The target is pyridoxamine 5'-phosphate oxidase from Streptomyces regalis.

Target sequence: MVELSRVEALDLLGTVQLGRVAFTDQALPAIRPVNHLVVEGDIIVRTHGGSALLGRALLSEVVAYEADEIDPVTRTGWSVLVTGTATRVADAAELARYQGLLTPWIEAEMGQVVRIRPEIVSGYRLVRKSVSGVPSP

Starting nanobody, numbered sequentially along the chain: QVQLVESGGGLVQPGGSLRLSCVDSRSDPGTYIKNWYRQAPGKERELVAALFQLGTTKYADSVKGRFTISRDNAKNTVYLQMRDLKPEDTAVYYCNLSLYYLDEGGPWGQGTQVTVSS

Predicted complex (target, then binder):
């Protein structure tokens, strides 16, 4: 297992479309799968107007965000965890830009955009131990 | 609409070098993964190199150590420096922009031919 640099971790996070945002909702932990985009090092998520995630972002609260890509056959891949401030994207030009880039996977109104600014970034690469006669990916 | 223009292809001898260029008419360096793909006649298009938004690179095993992807954001240009070229590198090389890794739905250039032959 190899520790990732900040740049490498955020770039890997950007290679996949799905992650999980974790936050406190009414004093309880909540985790929601979301599709995301990484733009200029920030995590961009579309959400709907009544979402608990939007509620955290309107208060500029800290959230956690995780994404990974692990091949269960080879047991190789990576995992990235981000802790950072969530905020609502209010600027009309930025909002329109992100809405044009990020297609929501959930068939619901996704007119709101949340930005998560990575403050703490950690990540790991799972590397295959060399084993005689077993191909690497 | 986005236009990608590749250049720098040509005929070279085995062991030679070429540098491919791709000019992206947009100024949006932090949004897209920048990719080089290649396609030999009768074969499927394959990823050669990717340059991720913050600078991480990835290469096909067949070119690792010989090819280098880089960018000049001031010129909106992505480069593929190819060294120690082999006949099996003969292909049309395409540049491509994508939001996610291996997402082939994005804009493509017209391609530039690279031929490695004695």
């Amino acid at each position: 297992m190899v520790e990732l640099s900040r740049v490498e971790a955020l770039d890997l996070l950007g290679t996949v479309q799905l992650g999980r945002v974790a936050f406190t909702d009414q004093a309880l932990p909540a985790i929601r799968p979301v599709n995301h985009l990484v733009v200029e090092g920030d995590i961009i998520v579309r959400t709907h107007g009544g979402s608990a995630l939007l509620g955290r972002a309107l208060l500029s609260e800290v959230v956690a965000y995780e994404a990974d890509e692990i091949d269960p056959v080879t047991r190789t891949g990576w995992s990235v965890l981000v802790t950072g401030t969530a905020t609502r994207v209010a600027d009309a030009a930025e909002l329109a830009r992100y809405q044009g880039l990020l297609t929501p996977w959930i068939e619901a109104e996704m007119g709101q955009v949340v930005r998560i600014r990575p403050e703490i970034v950690s990540g790991y690469r799972l590397v295959r131990k060399s084993v005689s006669g077993v191909p690497s990916p | 609409q986005v236009q990608l223009v590749e250049s720098g292809g040509g005929l070279v001898q085995p062991g030679g070098s070429l540098r491919l260029s791709c000019v992206d008419s947009r100024s949006d360096p932090g949004t897209y993964i920048k990719n080089w793909y290649r396609q030999a006649p009768g074969k499927e298009r394959e990823l050669v190199a990717a340059l991720f938004q913050l600078g991480t690179t990835k290469y096909a095993d067949s070119v690792k150590g010989r090819f280098t992807i880089s960018r000049d954001n001031a010129k909106n240009t992505v480069y593929l420096q190819m060294r120690d070229l082999k006949p099996e590198d003969t292909a049309v090389y395409y540049c491509n922009l994508s939001l996610y890794y291996l997402d082939e739905g994005g804009p493509w250039g017209q391609g530039t031919q690279v031929t490695v032959s004695s």

All structures and binding effects described here were computed, not measured.

The first mutant had threonine in place of Asp28 and glycine in place of Tyr32 in the binder's CDR1, plus phenylalanine in place of Leu54 in CDR2. It ranked far lower than the starting design. Asp28 had formed a salt bridge with the target's Arg97, Tyr32 had grazed Leu101, and Leu54 had rested against Leu10, Asp11 and Gly41. The mutant could not be placed reliably on the target, so neither the lost charge nor the changes in size could be singled out.

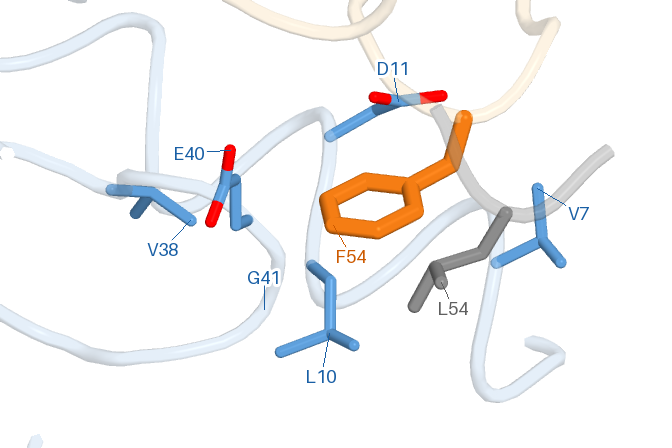
Phenylalanine in place of Leu54 near target Leu10, Asp11 and Gly41, with the old side chain gray, the new one orange and target residues blue. In every panel, a dashed line is a polar contact in that particular model; the text goes by what most predictions agree on, which may be fewer bonds.

With histidine in place of Gln53 in CDR2 and valine in place of Tyr100 in CDR3, predicted binding was much weaker. Gln53 had hydrogen-bonded through its backbone to the target's Asp11. Tyr100 had lain against Thr15, Val16, Gln17 and Leu37 and hydrogen-bonded to the backbone of His36. No dependable pose emerged.

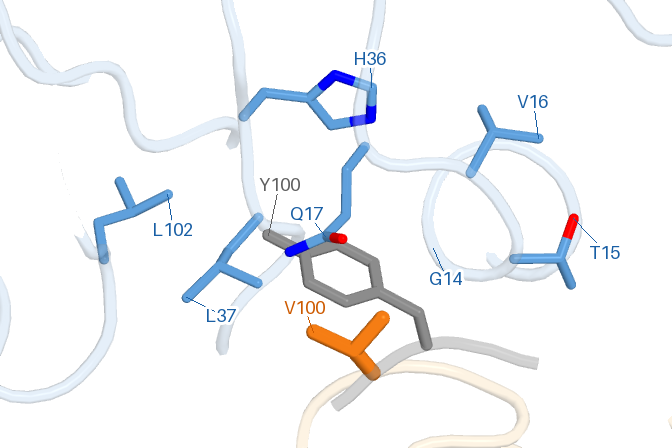
Valine in place of Tyr100, with target Thr15, Val16, Gln17, His36 and Leu37.

Valine in place of Tyr100, made alone, also ranked far lower. This substitution was enough to leave the pose uncertain, probably because valine has neither the ring to cover that patch of the target nor the hydroxyl to reach His36.

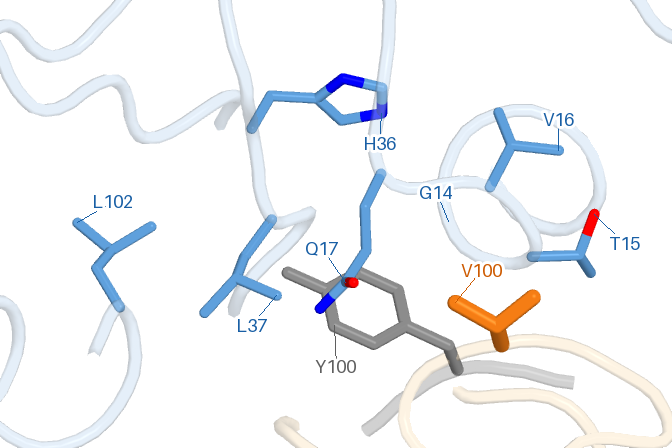
Valine alone in place of Tyr100, beside target Gln17, His36 and Leu37.

Asparagine in place of Phe52, tyrosine in place of Gln53 and histidine in place of Tyr101 were together expected to hurt badly. Phe52 in CDR2 had pressed against the target's Asp11 and Thr15, while Tyr101 in CDR3 had touched Thr15 and made a backbone-to-backbone hydrogen bond with it. Smaller, more polar replacements may have covered Thr15 poorly, but no reliable complex was available to check this.

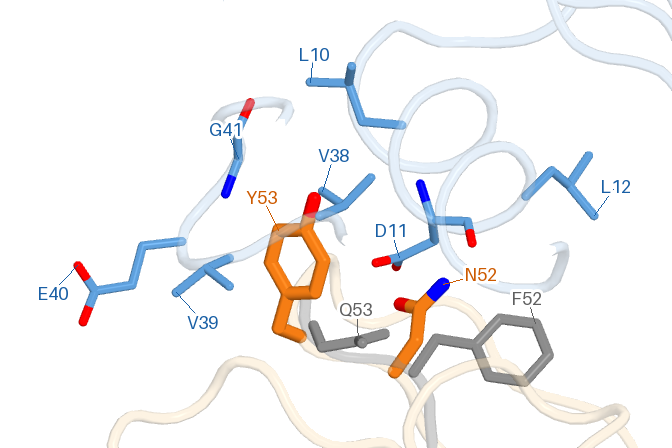
Tyrosine in place of Gln53 and asparagine in place of Phe52, overlaid on the earlier pose near target Asp11 and Val38.

A mutant with asparagine in place of Asp28, isoleucine in place of Phe52 and tryptophan in place of Leu99 ranked far lower. Leu99 in CDR3 had made hydrophobic contact with the target's Leu37 and Leu101. Tryptophan might have crowded that spot, though the Asp28 charge and the Phe52 ring were lost too, and the pose was unresolved.

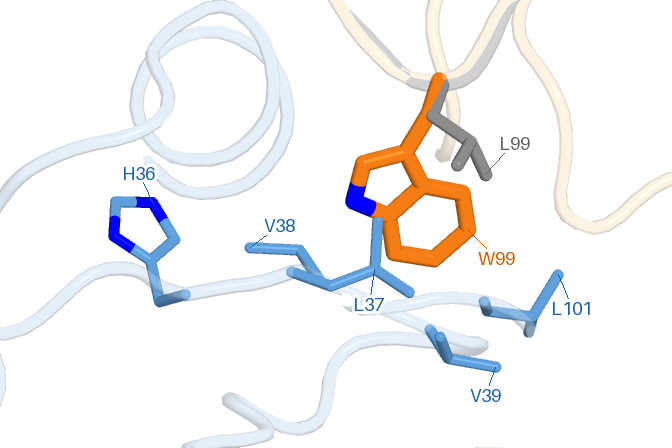
Tryptophan in place of Leu99, overlaid on the earlier pose beside target Leu37 and Leu101.

Tryptophan in place of Gly30 in CDR1, paired with isoleucine in place of Leu54, gave much weaker predicted binding. Gly30 had shared a backbone hydrogen bond with the target's Glu40. Added bulk there, or branching closer to the backbone at position 54, could explain why the binder found no clear placement.

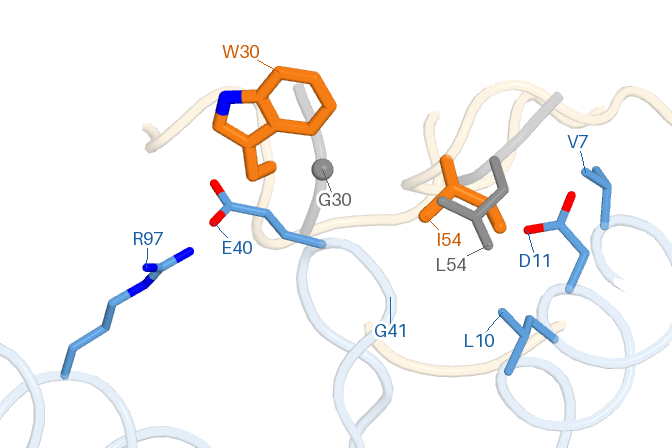
Isoleucine in place of Leu54 and tryptophan in place of Gly30, with target Leu10, Asp11 and Glu40.

Leucine in place of Tyr100 was expected to hurt severely. As with valine, the pose became unreliable. A longer aliphatic side chain was apparently still no substitute for tyrosine's flat ring and its hydrogen bond to the target's His36.

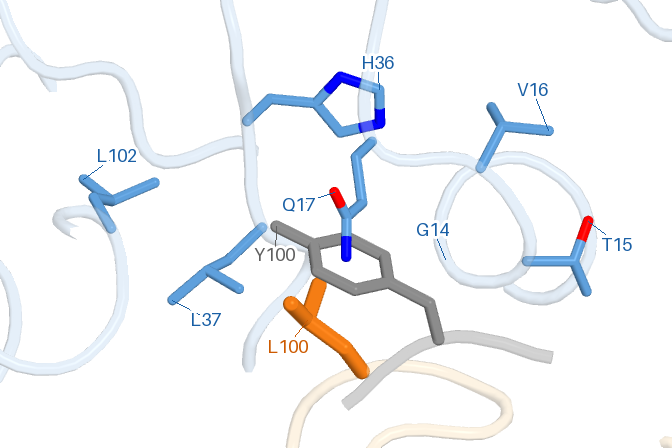
Leucine in place of Tyr100, with target Val16, Gln17, His36 and Leu37.

Histidine in place of Tyr32 with threonine in place of Leu99 ranked far lower. Both original residues had touched the target's Leu101, Tyr32 only lightly. Shorter, polar threonine plausibly suited the target's leucines less well, but the pair gave no trustworthy pose and was not tested separately.

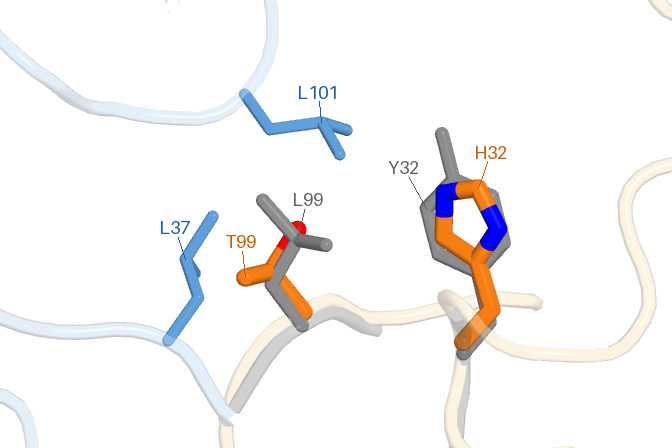
Threonine in place of Leu99 and histidine in place of Tyr32, near target Leu37 and Leu101.

Predicted binding was much weaker with serine in place of Thr31, histidine in place of Leu54 and glutamine in place of Tyr100. Thr31 in CDR1 had hydrogen-bonded to the target's Arg97 and leaned on Leu101. All three substitutions reduced nonpolar character at contact positions, a possible reason the complex could not be modelled with confidence.

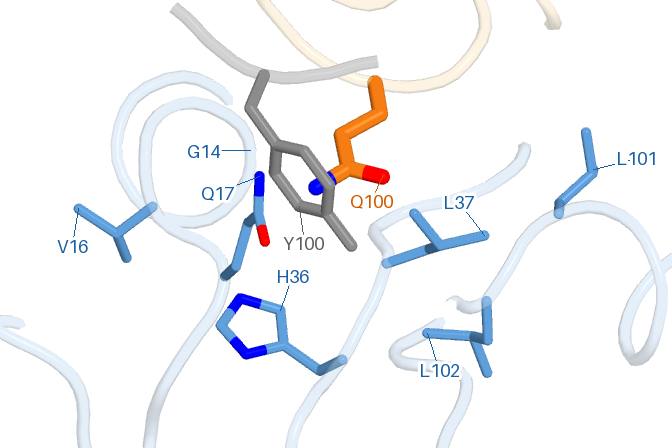
Glutamine in place of Tyr100, with target Gln17, His36 and Leu37.

Leucine in place of Gln53 ranked higher and became the best design so far. It kept the backbone hydrogen bond to the target's Asp11 and added contact with Val38, a natural partner for a nonpolar side chain. Nearby, the binder's Ile33 now met Thr15, and Leu54 traded contact with Gly41 for Val7, suggesting a small shift in fit.

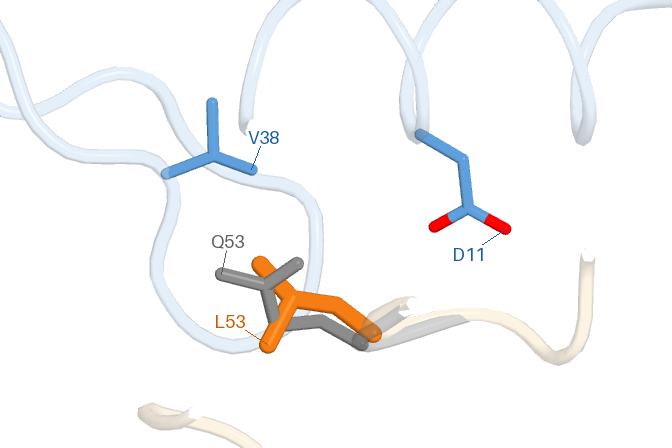
Leucine in place of Gln53, with target Asp11 and Val38.

On that background, arginine in place of Leu53 and threonine in place of Gly55 were expected to help, and both were carried forward. Arg53 still touched the target's Val38 and added hydrogen bonds to the backbones of Gly14 and Val38. Arginine can pack with its long stem while its tip donates to carbonyl oxygens, which may explain the gain. Thr55 in CDR2 merely kept glycine's backbone bond to Asp11, and Leu54 lost contact with Leu10.

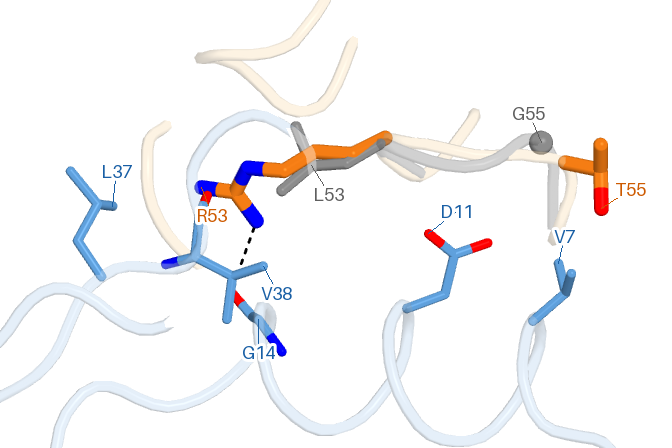
Arginine in place of Leu53 and threonine in place of Gly55, with target Asp11, Gly14 and Val38.

Serine in place of Gly30, tryptophan in place of Thr31 and threonine in place of Lys58 ranked far lower than the best design so far. Lys58 in CDR2 had made no lasting contact, so the larger CDR1 residues facing the target's Glu40 and Arg97 were the likelier cause, though the pose was too uncertain to tell.

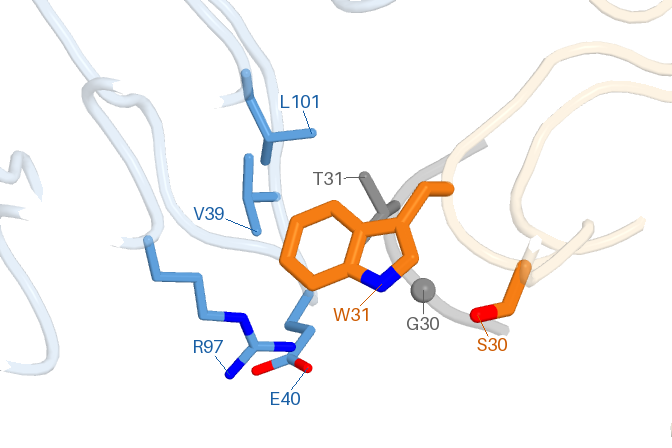
Tryptophan in place of Thr31 and serine in place of Gly30, with target Glu40, Arg97 and Leu101.

Leucine in place of Gly30, isoleucine in place of Leu99 and arginine in place of Tyr100 made predicted binding much weaker. No convincing complex formed in the model. Losing the tyrosine ring beside the target's Leu37 may have been sufficient, so little could be learned about the other two substitutions.

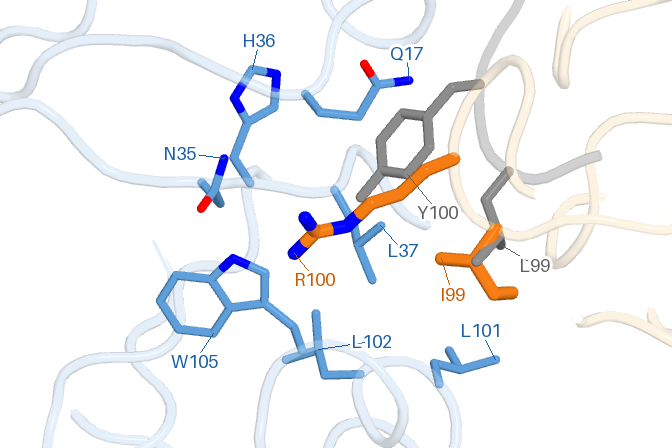
Arginine in place of Tyr100 and isoleucine in place of Leu99, with target His36, Leu37 and Leu101.

By itself, tryptophan in place of Thr31 ranked lower. Its ring spread over the target's Val39, Arg97, Tyr98 and Leu101, but threonine's hydrogen bond to Arg97 disappeared, as did the Asp28 salt bridge and the Gly30 bond to Glu40. The extra packing apparently did not make up for disturbing the loop.

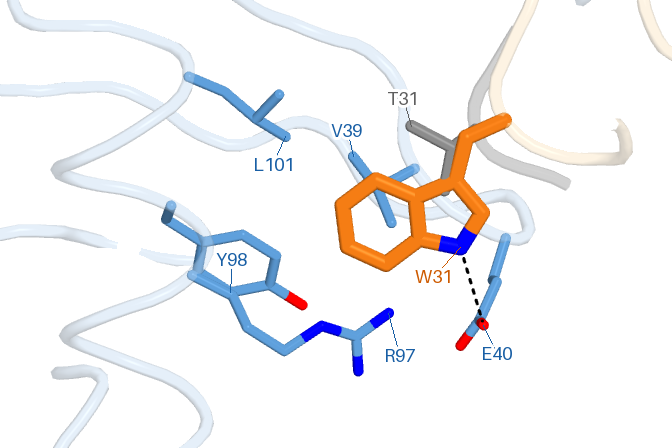
Tryptophan in place of Thr31, with target Val39, Arg97, Tyr98 and Leu101.

Valine in place of Thr56 in CDR2 was expected to hurt. It kept the backbone bond and packing with the target's Asp11 and also touched Glu8, but lost the side-chain hydrogen bond to Asp11. Since the two residues are similar in shape, the hydroxyl was probably what mattered on this acidic stretch of helix.

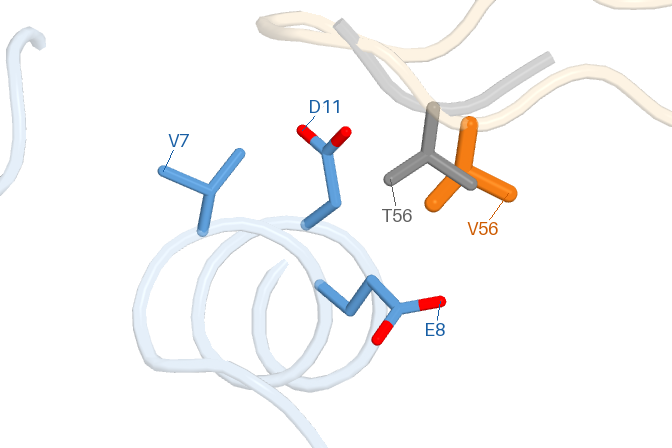
Valine in place of Thr56, with target Val7, Glu8 and Asp11.

With isoleucine in place of Pro29 in CDR1, glycine in place of Thr55 and threonine in place of Lys58, predicted binding was stronger, and this mutant became the best design so far. Positions 29 and 58 made no lasting contact before or after. The restored Gly55 kept the backbone bond to the target's Asp11, and Leu54 regained Leu10. Asp28 lost both its salt bridge to Arg97 and its unfavorable proximity to the like-charged Glu40, while Gly30 lost its bond to Glu40. These mixed changes did not clearly explain the gain.

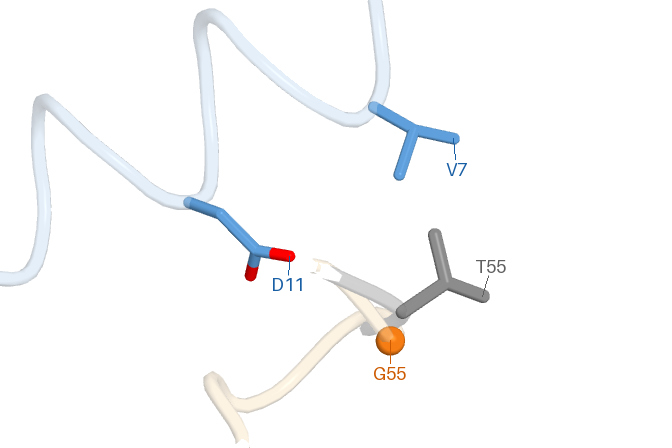
Glycine in place of Thr55, with target Val7 and Asp11.

Glutamine in place of Arg53, a return to the starting residue, ranked far lower. The backbone bond to the target's Asp11 survived, but the bonds to Gly14 and Val38 vanished and the binder's Ile33 left Thr15. This isolated the value of arginine, probably because glutamine is too short to reach the same backbone atoms.

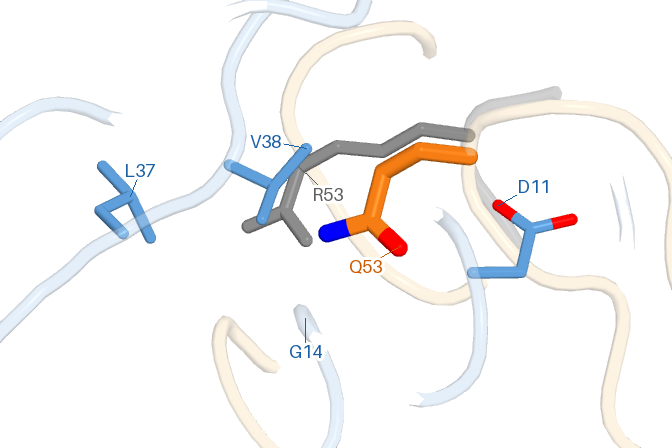
Glutamine in place of Arg53, with target Asp11, Gly14 and Val38.

Glutamate in place of Asp28, arginine in place of Leu54 and valine in place of Tyr100 were expected to hurt greatly. Asp28 no longer had a steady partner, but Leu54 had sat against the target's Val7, Leu10 and Asp11, a partly nonpolar site for a charged replacement. The pose was again unreliable, as in every mutant lacking Tyr100.

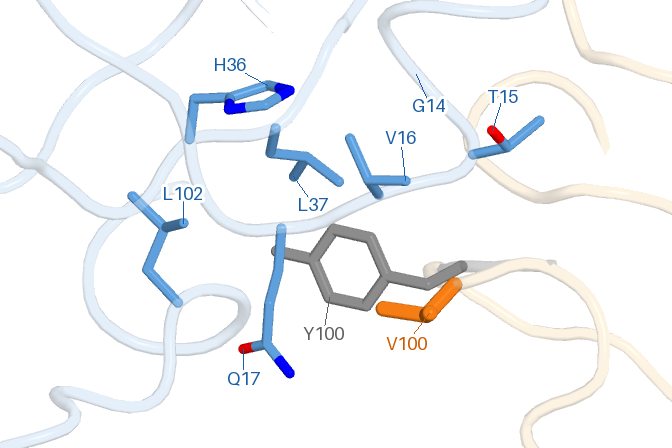
Valine in place of Tyr100, overlaid on the earlier pose with target Gln17, His36 and Leu37.

The best design overall carried isoleucine in place of Pro29, arginine in place of Gln53 and threonine in place of Lys58. It ranked far higher than the start and had a confidently predicted interface.

Final sequence: QVQLVESGGGLVQPGGSLRLSCVDSRSDIGTYIKNWYRQAPGKERELVAALFRLGTTTYADSVKGRFTISRDNAKNTVYLQMRDLKPEDTAVYYCNLSLYYLDEGGPWGQGTQVTVSS

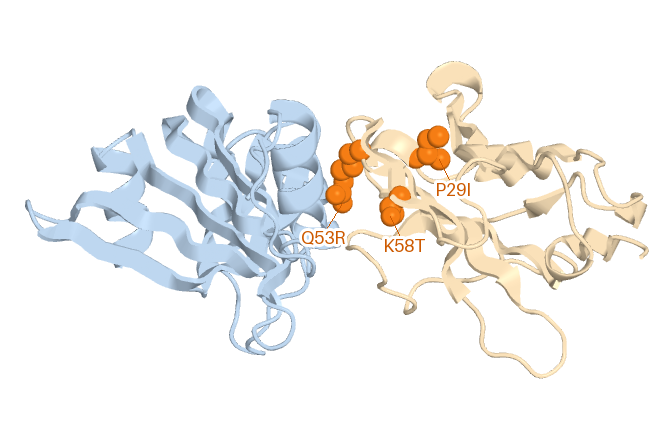
The final complex, with the target pale blue, the binder pale orange and side chains that differ from the start as orange spheres.

Against this target, the predictions favor a CDR2 that holds Asp11 through the backbone of binder residues 53 to 56, backed by the hydroxyl of Thr56. Position 53 did best as arginine, reaching the target backbone at Gly14 and Val38. In CDR3, they favor tyrosine at 100, covering the target's Thr15 to Gln17 and Leu37 while bonding to His36. In CDR1, small, polar Thr31 suits the target's Arg97 and Leu101, whereas the Asp28 salt bridge was not needed in the final design.

The binder's Phe52, Leu54, Leu99 and Tyr101 supply further packing and seem worth keeping, although they were changed only in combinations. The predictions argue against aliphatic residues at 100, glutamine at 53, loss of the hydroxyl at 56 and tryptophan's bulk at 31.